Mutating a nanobody against a Bacteroidaceae HEAT repeat protein

The target is a HEAT repeat domain-containing protein from Bacteroidaceae.

Target sequence, possibly a single domain: MISTIEEYIRLCDSDCRSDNRRTIVEELSHDVVSTILNHYPERLVWLAHNKRLPLEVLEILSNNETEDIRFTVAMTRRCNRKIFENLLLDKSESIRLILVRNKKL

Starting nanobody, numbered sequentially along the chain: QVQLQESGGGLVQPGGSLRLSCAASGFKSGNSIFRWYRQAPGEEREFVAFIFDLEDIINYADSVKGRFTISRDNGKNTLYLQMNSLKPEDTAVYFCVAINPRGRESWGQGTQVTVSS

Predicted complex (target, then binder):
């Protein structure tokens, strides 16, 4: 588990591939996720690739004003019904087309 | 700072093939998310293909699936887009994009692909 924002940033900024991978496969504490959502909007695309990210966080990101963040949520294939419905009505055709291919919803 | 340079565009007949290259410098490219986008005149930029080596994930737009292949070299410094069975609808400027773990997005200048008889 990554439990401090300083550690998350250090792992992201590392030139070590295994450090970068930890940011994708390990659970992030609620405080880390909250801090990124509130203070680090430039990191949200990378955050959205975390495999342990709670679905309620993905739902928040699916409503983000930035197309690239919403696109990343659509590509993760971790959409529940609510995220799917949000993104199916997205103004971006690219996002809507990726969702049509998600058979698990 | 990541720097990207596309190459390999050109004029090709329908049914032909091209291989686009994107040379990456200024970072360890194996740690990045890479995407290809394209933009035809008067149209919005369109997603084409995506590769994320850390997770061994590759994805394609439906319009190019089965015809285009995204790949990288052994050194992970060059991104490729092999485009087969080209159609006039594939005519566009093609851009490569890198997103690193720091969240920084870098765009190439683009390379023109024209599919015309």
């Amino acid at each position: 588990m990554i439990s401090t924002i300083e550690e998350y940033i250090r792992l992201c900024d590392s030139d070590c591939r295994s450090d970068n991978r930890r940011t994708i496969v390990e659970e992030l504490s609620h405080d880390v996720v909250s801090t990124i959502l509130n203070h680090y909007p430039e990191r949200l695309v990378w955050l959205a690739h975390n495999k342990r990210l709670p679905l309620e966080v993905l739902e928040i990101l699916s409503n983000n004003e930035t197309e690239d963040i919403r696109f990343t949520v659509a590509m993760t294939r971790r959409c529940n019904r609510k995220i799917f419905e949000n993104l199916l009505l997205d103004k971006s055709e690219s996002i809507r087309l990726i969702l049509v291919r998600n058979k698990k919803l | 700072q990541v720097q990207l340079q596309e190459s390999g565009g050109g004029l090709v007949q329908p049914g032909g093939s091209l291989r686009l290259s994107c040379a990456a410098s200024g970072f360890k490219s194996g740690n990045s998310i890479f995407r290809w986008y394209r933009q035809a005149p008067g149209e919005e930029r369109e997603f084409v293909a995506f590769i994320f080596d850390l997770e061994d994930i590759i994805n394609y737009a439906d319009s190019v699936k089965g015809r285009f292949t995204i790949s990288r070299d052994n050194g992970k410094n060059t991104l490729y887009l092999q485009m087969n069975s080209l159609k006039p609808e594939d005519t566009a400027v093609y851009f490569c994009v890198a997103i690193n773990p720091r969240g920084r997005e870098s765009w190439g200048q683009g390379t023109q692909v024209t599919v015309s008889s």

Every structure and effect described here comes from computational prediction rather than measurement.

The first candidate, Arg35→Trp + Pro101→Leu, is predicted to destabilize the complex greatly relative to the starting nanobody, which remains the reference. Originally, Arg35 in CDR1 forms a salt bridge with target Asp68 and a hydrogen bond with target Thr72, while Pro101 in CDR3 rests against target Cys12, Asn20 and Trp46. The mutant cannot be placed reliably, so lost charge pairing and added bulk are only possible causes.

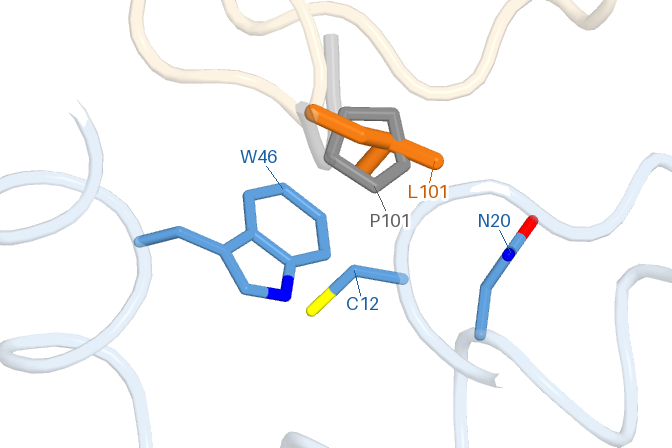
Pro101→Leu, with the old side chain in gray, the new one in orange, and target Cys12, Asn20 and Trp46 in blue. Throughout, dashed lines are the polar contacts of just the one model drawn; the text follows the consensus of the predictions, so the two can differ.

Gly30→Asn, in CDR1, is expected to help and becomes the reference. Both residues hydrogen-bond to target Arg17 through the backbone, so the local contact does not explain the gain. Elsewhere, target Arg101 loses both an unfavorable positive neighbor, binder Lys65, and a hydrogen bond with binder Asn59.

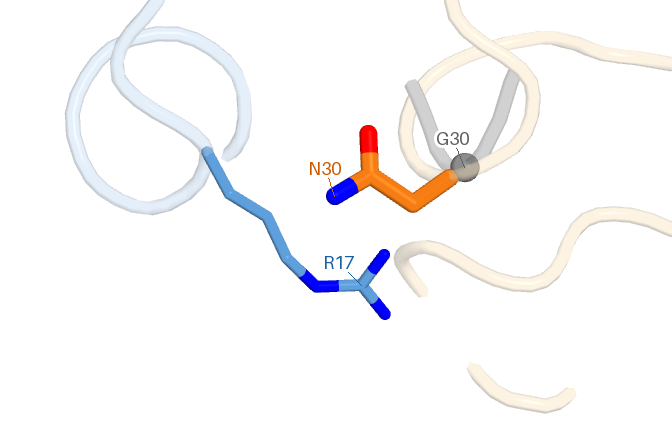
Gly30→Asn beside target Arg17.

For Glu55→Tyr + Pro101→Val, the predicted effect is strongly negative, and neither mutation is kept. Glu55 in CDR2 pairs with target Arg21 and Lys51, which a neutral tyrosine cannot do, and a branched valine may fit poorly where proline meets target Trp46. No dependable binding arrangement emerges to distinguish these explanations.

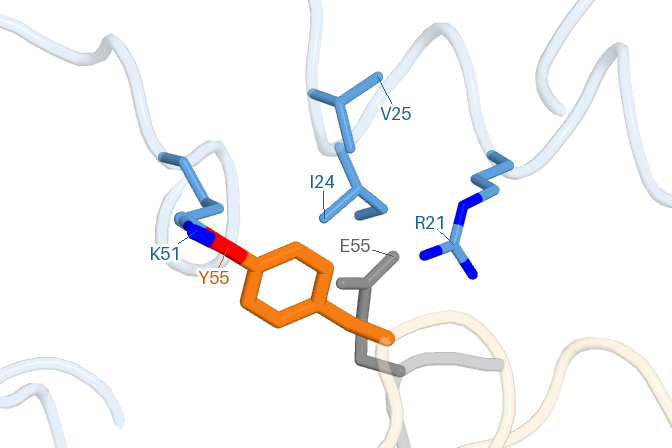
Glu55→Tyr with target Arg21, Ile24, Val25 and Lys51.

Arg35→Gly is expected to hurt and is set aside. Glycine gives up all of arginine's contacts with target Asp68, Phe71 and Thr72. The binder's framework Arg45 takes over the salt bridge to Asp68, but apparently does not replace the combination of charge, packing and hydrogen bonding.

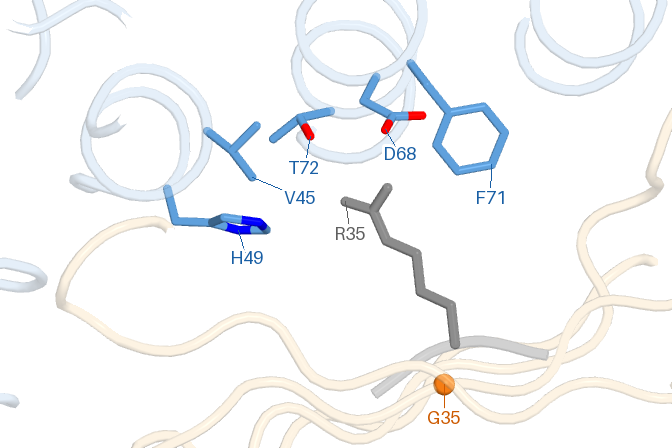
Arg35→Gly near target Asp68, Phe71 and Thr72.

Glu55→Gly is predicted to destabilize the complex, so the reference stands. The salt bridges from this position to target Arg21 and Lys51 disappear, and the binder shifts. Its Asp56 picks up Arg21, but its Leu54 leaves target Trp46, suggesting that the cost spreads to neighboring packing.

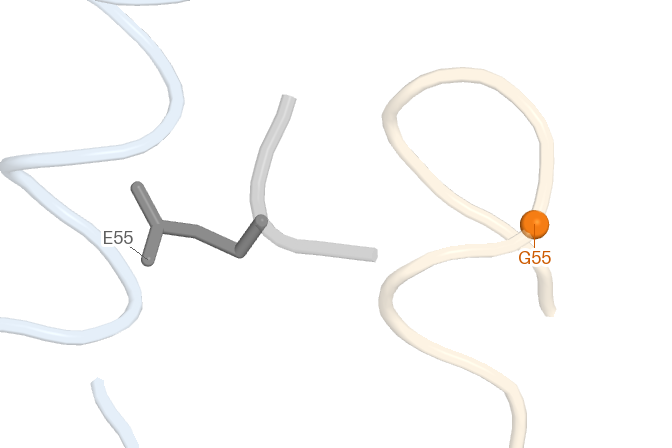
Glu55→Gly, with the old binder overlaid on the new pose and no target residue near enough to draw.

Ile57→Glu has a positive predicted effect and is carried forward. Isoleucine at this CDR2 position has no lasting contact, whereas glutamate forms a salt bridge with target Lys51. Placing an acid within reach of that positive charge probably accounts for the gain.

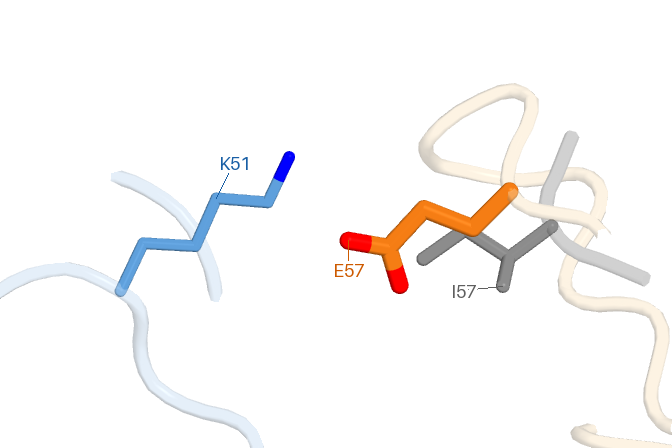
Ile57→Glu beside target Lys51.

Glu55→Gly + Pro101→Ser is predicted to stabilize the complex and becomes the reference. Gly55 trades glutamate's salt bridges for a backbone hydrogen bond to target Lys51. Ser101 retains packing against target Cys12 and Trp46 and adds a hydrogen bond to the Cys12 backbone, while binder Asn31 gains one to target Arg17. Gly55 was unfavorable earlier, so Ser101 or the recently added Glu57 may change what this position tolerates. Neither mutation in the pair can be credited alone.

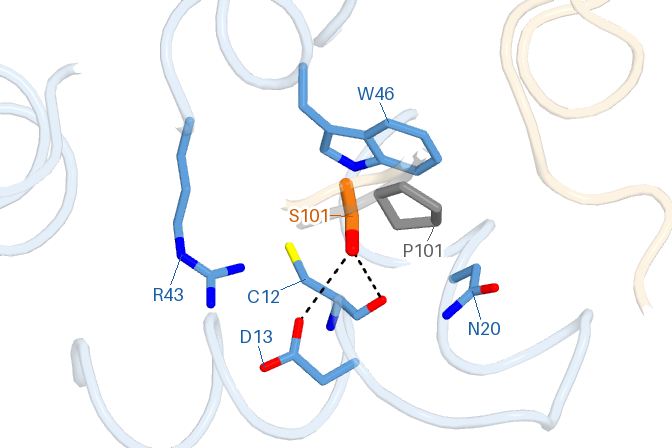
Pro101→Ser among target Cys12, Asp13, Asn20, Arg43 and Trp46.

Ile33→Leu + Leu54→Tyr is expected to hurt considerably and is dropped. In CDR1, Ile33 touches target Trp46 and His49, but leucine keeps only His49. In CDR2, tyrosine reaches target Ile24 but loses Leu54's packing against target Arg17 and its backbone hydrogen bond to target Arg21. This patch seems sensitive to shape, although either mutation could be responsible.

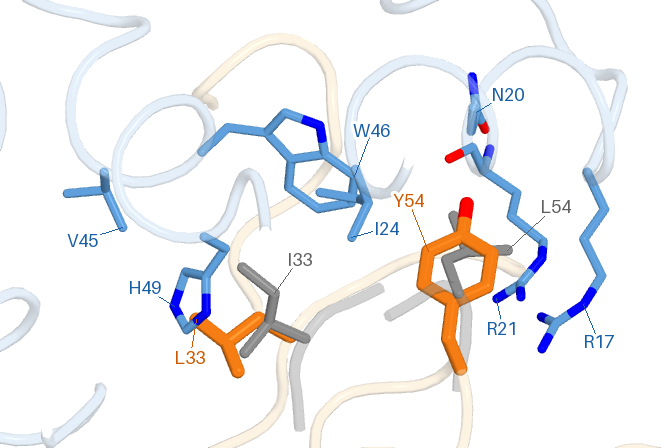
Ile33→Leu + Leu54→Tyr with target Arg17, Arg21, Ile24, Trp46 and His49.

With Ile58→Thr + Arg104→Glu, the predicted effect is positive, and both mutations join the reference. Ile58 in CDR2 only grazes target Arg77, and threonine makes no persistent contact. Neither does arginine or glutamate at CDR3 position 104. The contacts leave this gain unexplained.

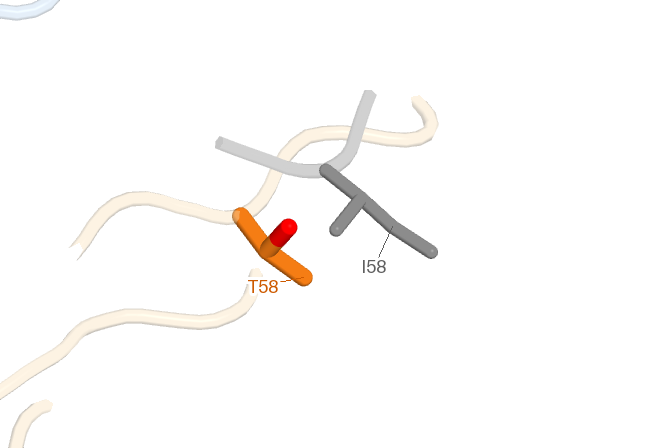
Ile58→Thr, with no target residue close enough to show.

Asn30→Thr + Leu54→Arg is predicted to destabilize the complex severely and is not retained. Thr30 touches target Arg17 but lacks the earlier backbone hydrogen bond. Arg54 loses leucine's contacts with target Asn20, Arg21 and Trp46 and sets a positive charge beside Arg17. Repulsion and lost packing plausibly outweigh the new salt bridges from binder Asp53 to both target arginines.

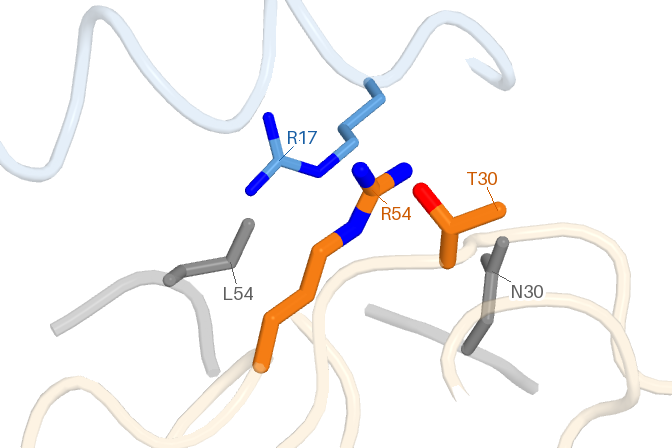
Asn30→Thr + Leu54→Arg near target Arg17, with the old binder overlaid on the new pose.

Asp56→Gly is predicted to be roughly neutral, leaving the reference in place. The mutation removes a CDR2 salt bridge to target Arg21, which suggests that this particular charge pair contributes little.

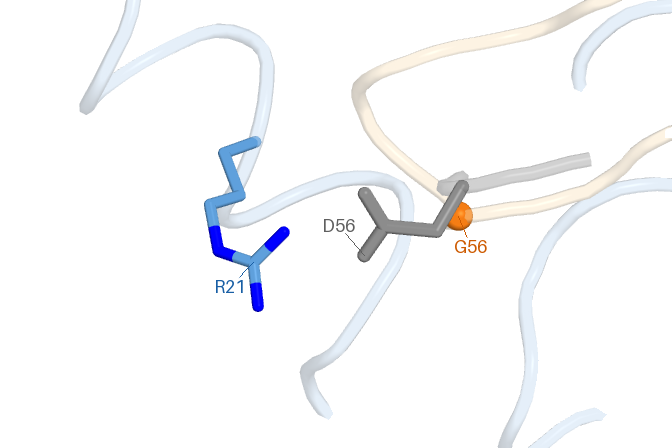
Asp56→Gly beside target Arg21.

Little change is expected from Ser29→Leu, and it is not adopted. Neither side chain at this CDR1 position engages the target consistently. Elsewhere, target Asp13 gains a hydrogen bond with binder Ser101 and loses one with binder Lys28, perhaps an even exchange.

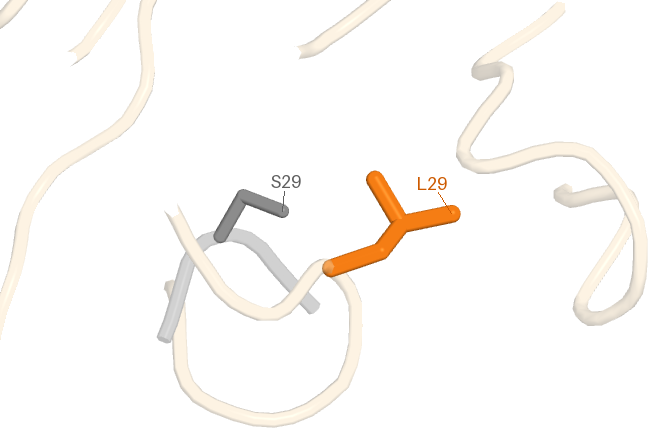
Ser29→Leu, with no target residue within drawing range.

Gly103→Ser has a negligible predicted effect, so glycine stays. This CDR3 position keeps its backbone-to-backbone hydrogen bond with target Glu42, and serine's hydroxyl adds another to that backbone. The loss of the bond between binder Arg35 and target Thr72 may offset it.

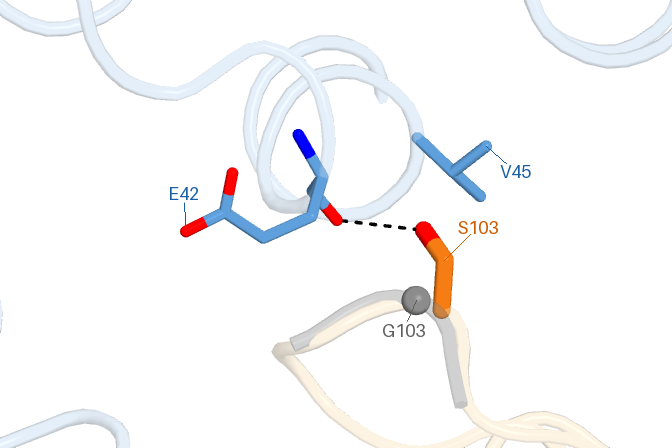
Gly103→Ser with target Glu42 and Val45.

Together, Ser29→Leu + Gly103→Ser are expected neither to help nor to hurt, and the reference is unchanged. Leu29 again finds no partner, while Ser103 bonds to the backbone of target Glu42 through its side chain in place of its main chain.

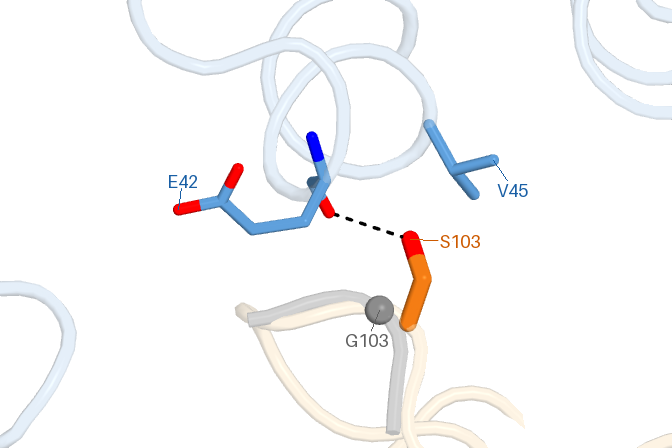
Gly103→Ser in the paired candidate, beside target Glu42 and Val45.

Phe52→Tyr + Asn100→Tyr has a large negative predicted effect and is discarded. Phe52 in CDR2 lies against target Ile24, Trp46 and His49, but tyrosine keeps only Ile24 as the binder shifts. Position 100 in CDR3 merely brushes Trp46 before and after. A hydroxyl may be unwelcome in the largely nonpolar site around Phe52, though added bulk at position 100 could also disturb the binder.

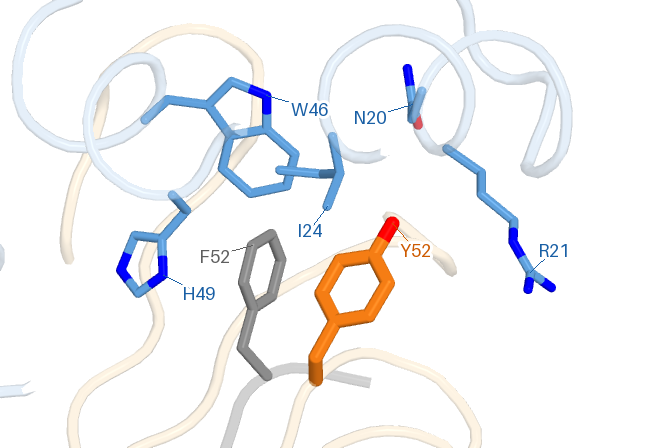
Phe52→Tyr near target Ile24, Trp46 and His49.

Phe34→Met leaves the predicted stability of the complex about the same and is not kept. Neither residue at this CDR1 position makes a sustained target contact, consistent with a hydrophobic exchange that matters little to the interface.

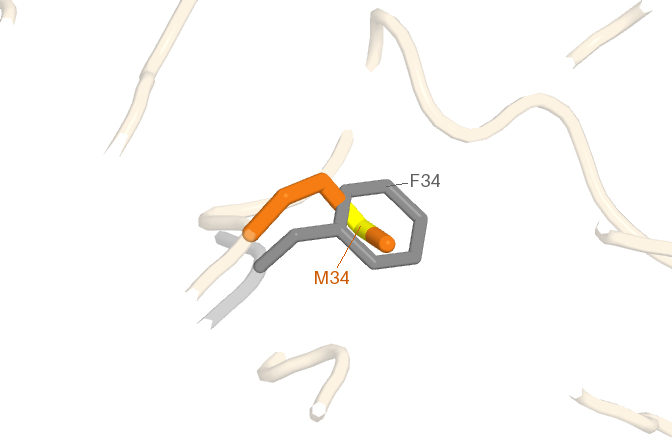
Phe34→Met, with no target residue near enough to appear.

The best design overall carries Gly30→Asn + Glu55→Gly + Ile57→Glu + Ile58→Thr + Pro101→Ser + Arg104→Glu. Together these mutations are predicted to stabilize the complex greatly relative to the start, and the interface is modelled with confidence.

Final sequence: QVQLQESGGGLVQPGGSLRLSCAASGFKSNNSIFRWYRQAPGEEREFVAFIFDLGDETNYADSVKGRFTISRDNGKNTLYLQMNSLKPEDTAVYFCVAINSRGEESWGQGTQVTVSS

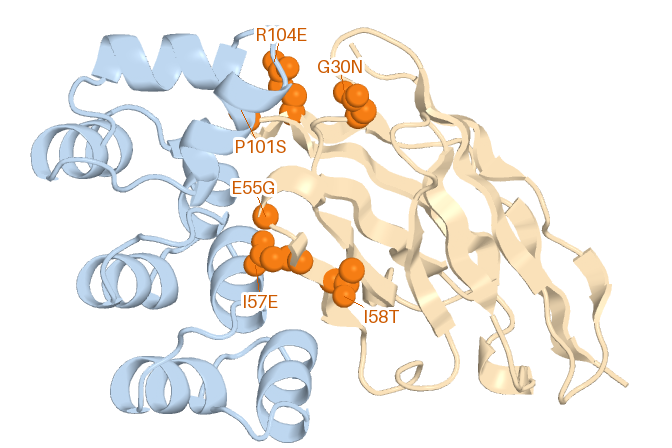
The whole final complex, with the target in pale blue, the binder in pale orange and the side chains that differ from the start as orange spheres.

The predictions favor a binder that covers the region around target Trp46 and His49 with closely fitting nonpolar side chains, here Ile33, Phe50, Phe52 and Leu54. Framework Phe47 extends this packing to target Phe71, Met75 and Ile98. Polar contacts surround it: binder Arg35 pairs with target Asp68, binder Arg102 pairs with target Asp13, and binder Asn30 and Asn31 hydrogen-bond to target Arg17. Single mutations support asparagine at binder position 30, arginine at 35 and glutamate at 57, although Glu57 ends up hydrogen-bonded to target His49 instead of paired with Lys51. The small residues Gly55 and Ser101 are favored together in a binder that already has Glu57.

The predictions disfavor stripping away the Arg35 side chain, or removing Glu55 without accompanying changes. Bulky or positive residues at binder position 54, tyrosine at 52, leucine at 33, and leucine or valine at 101 also warrant caution, though each appears only alongside another mutation. An extra hydrogen bond or salt bridge does not always improve predicted binding, so the favored course is to add polar contacts while preserving the packing around target Trp46.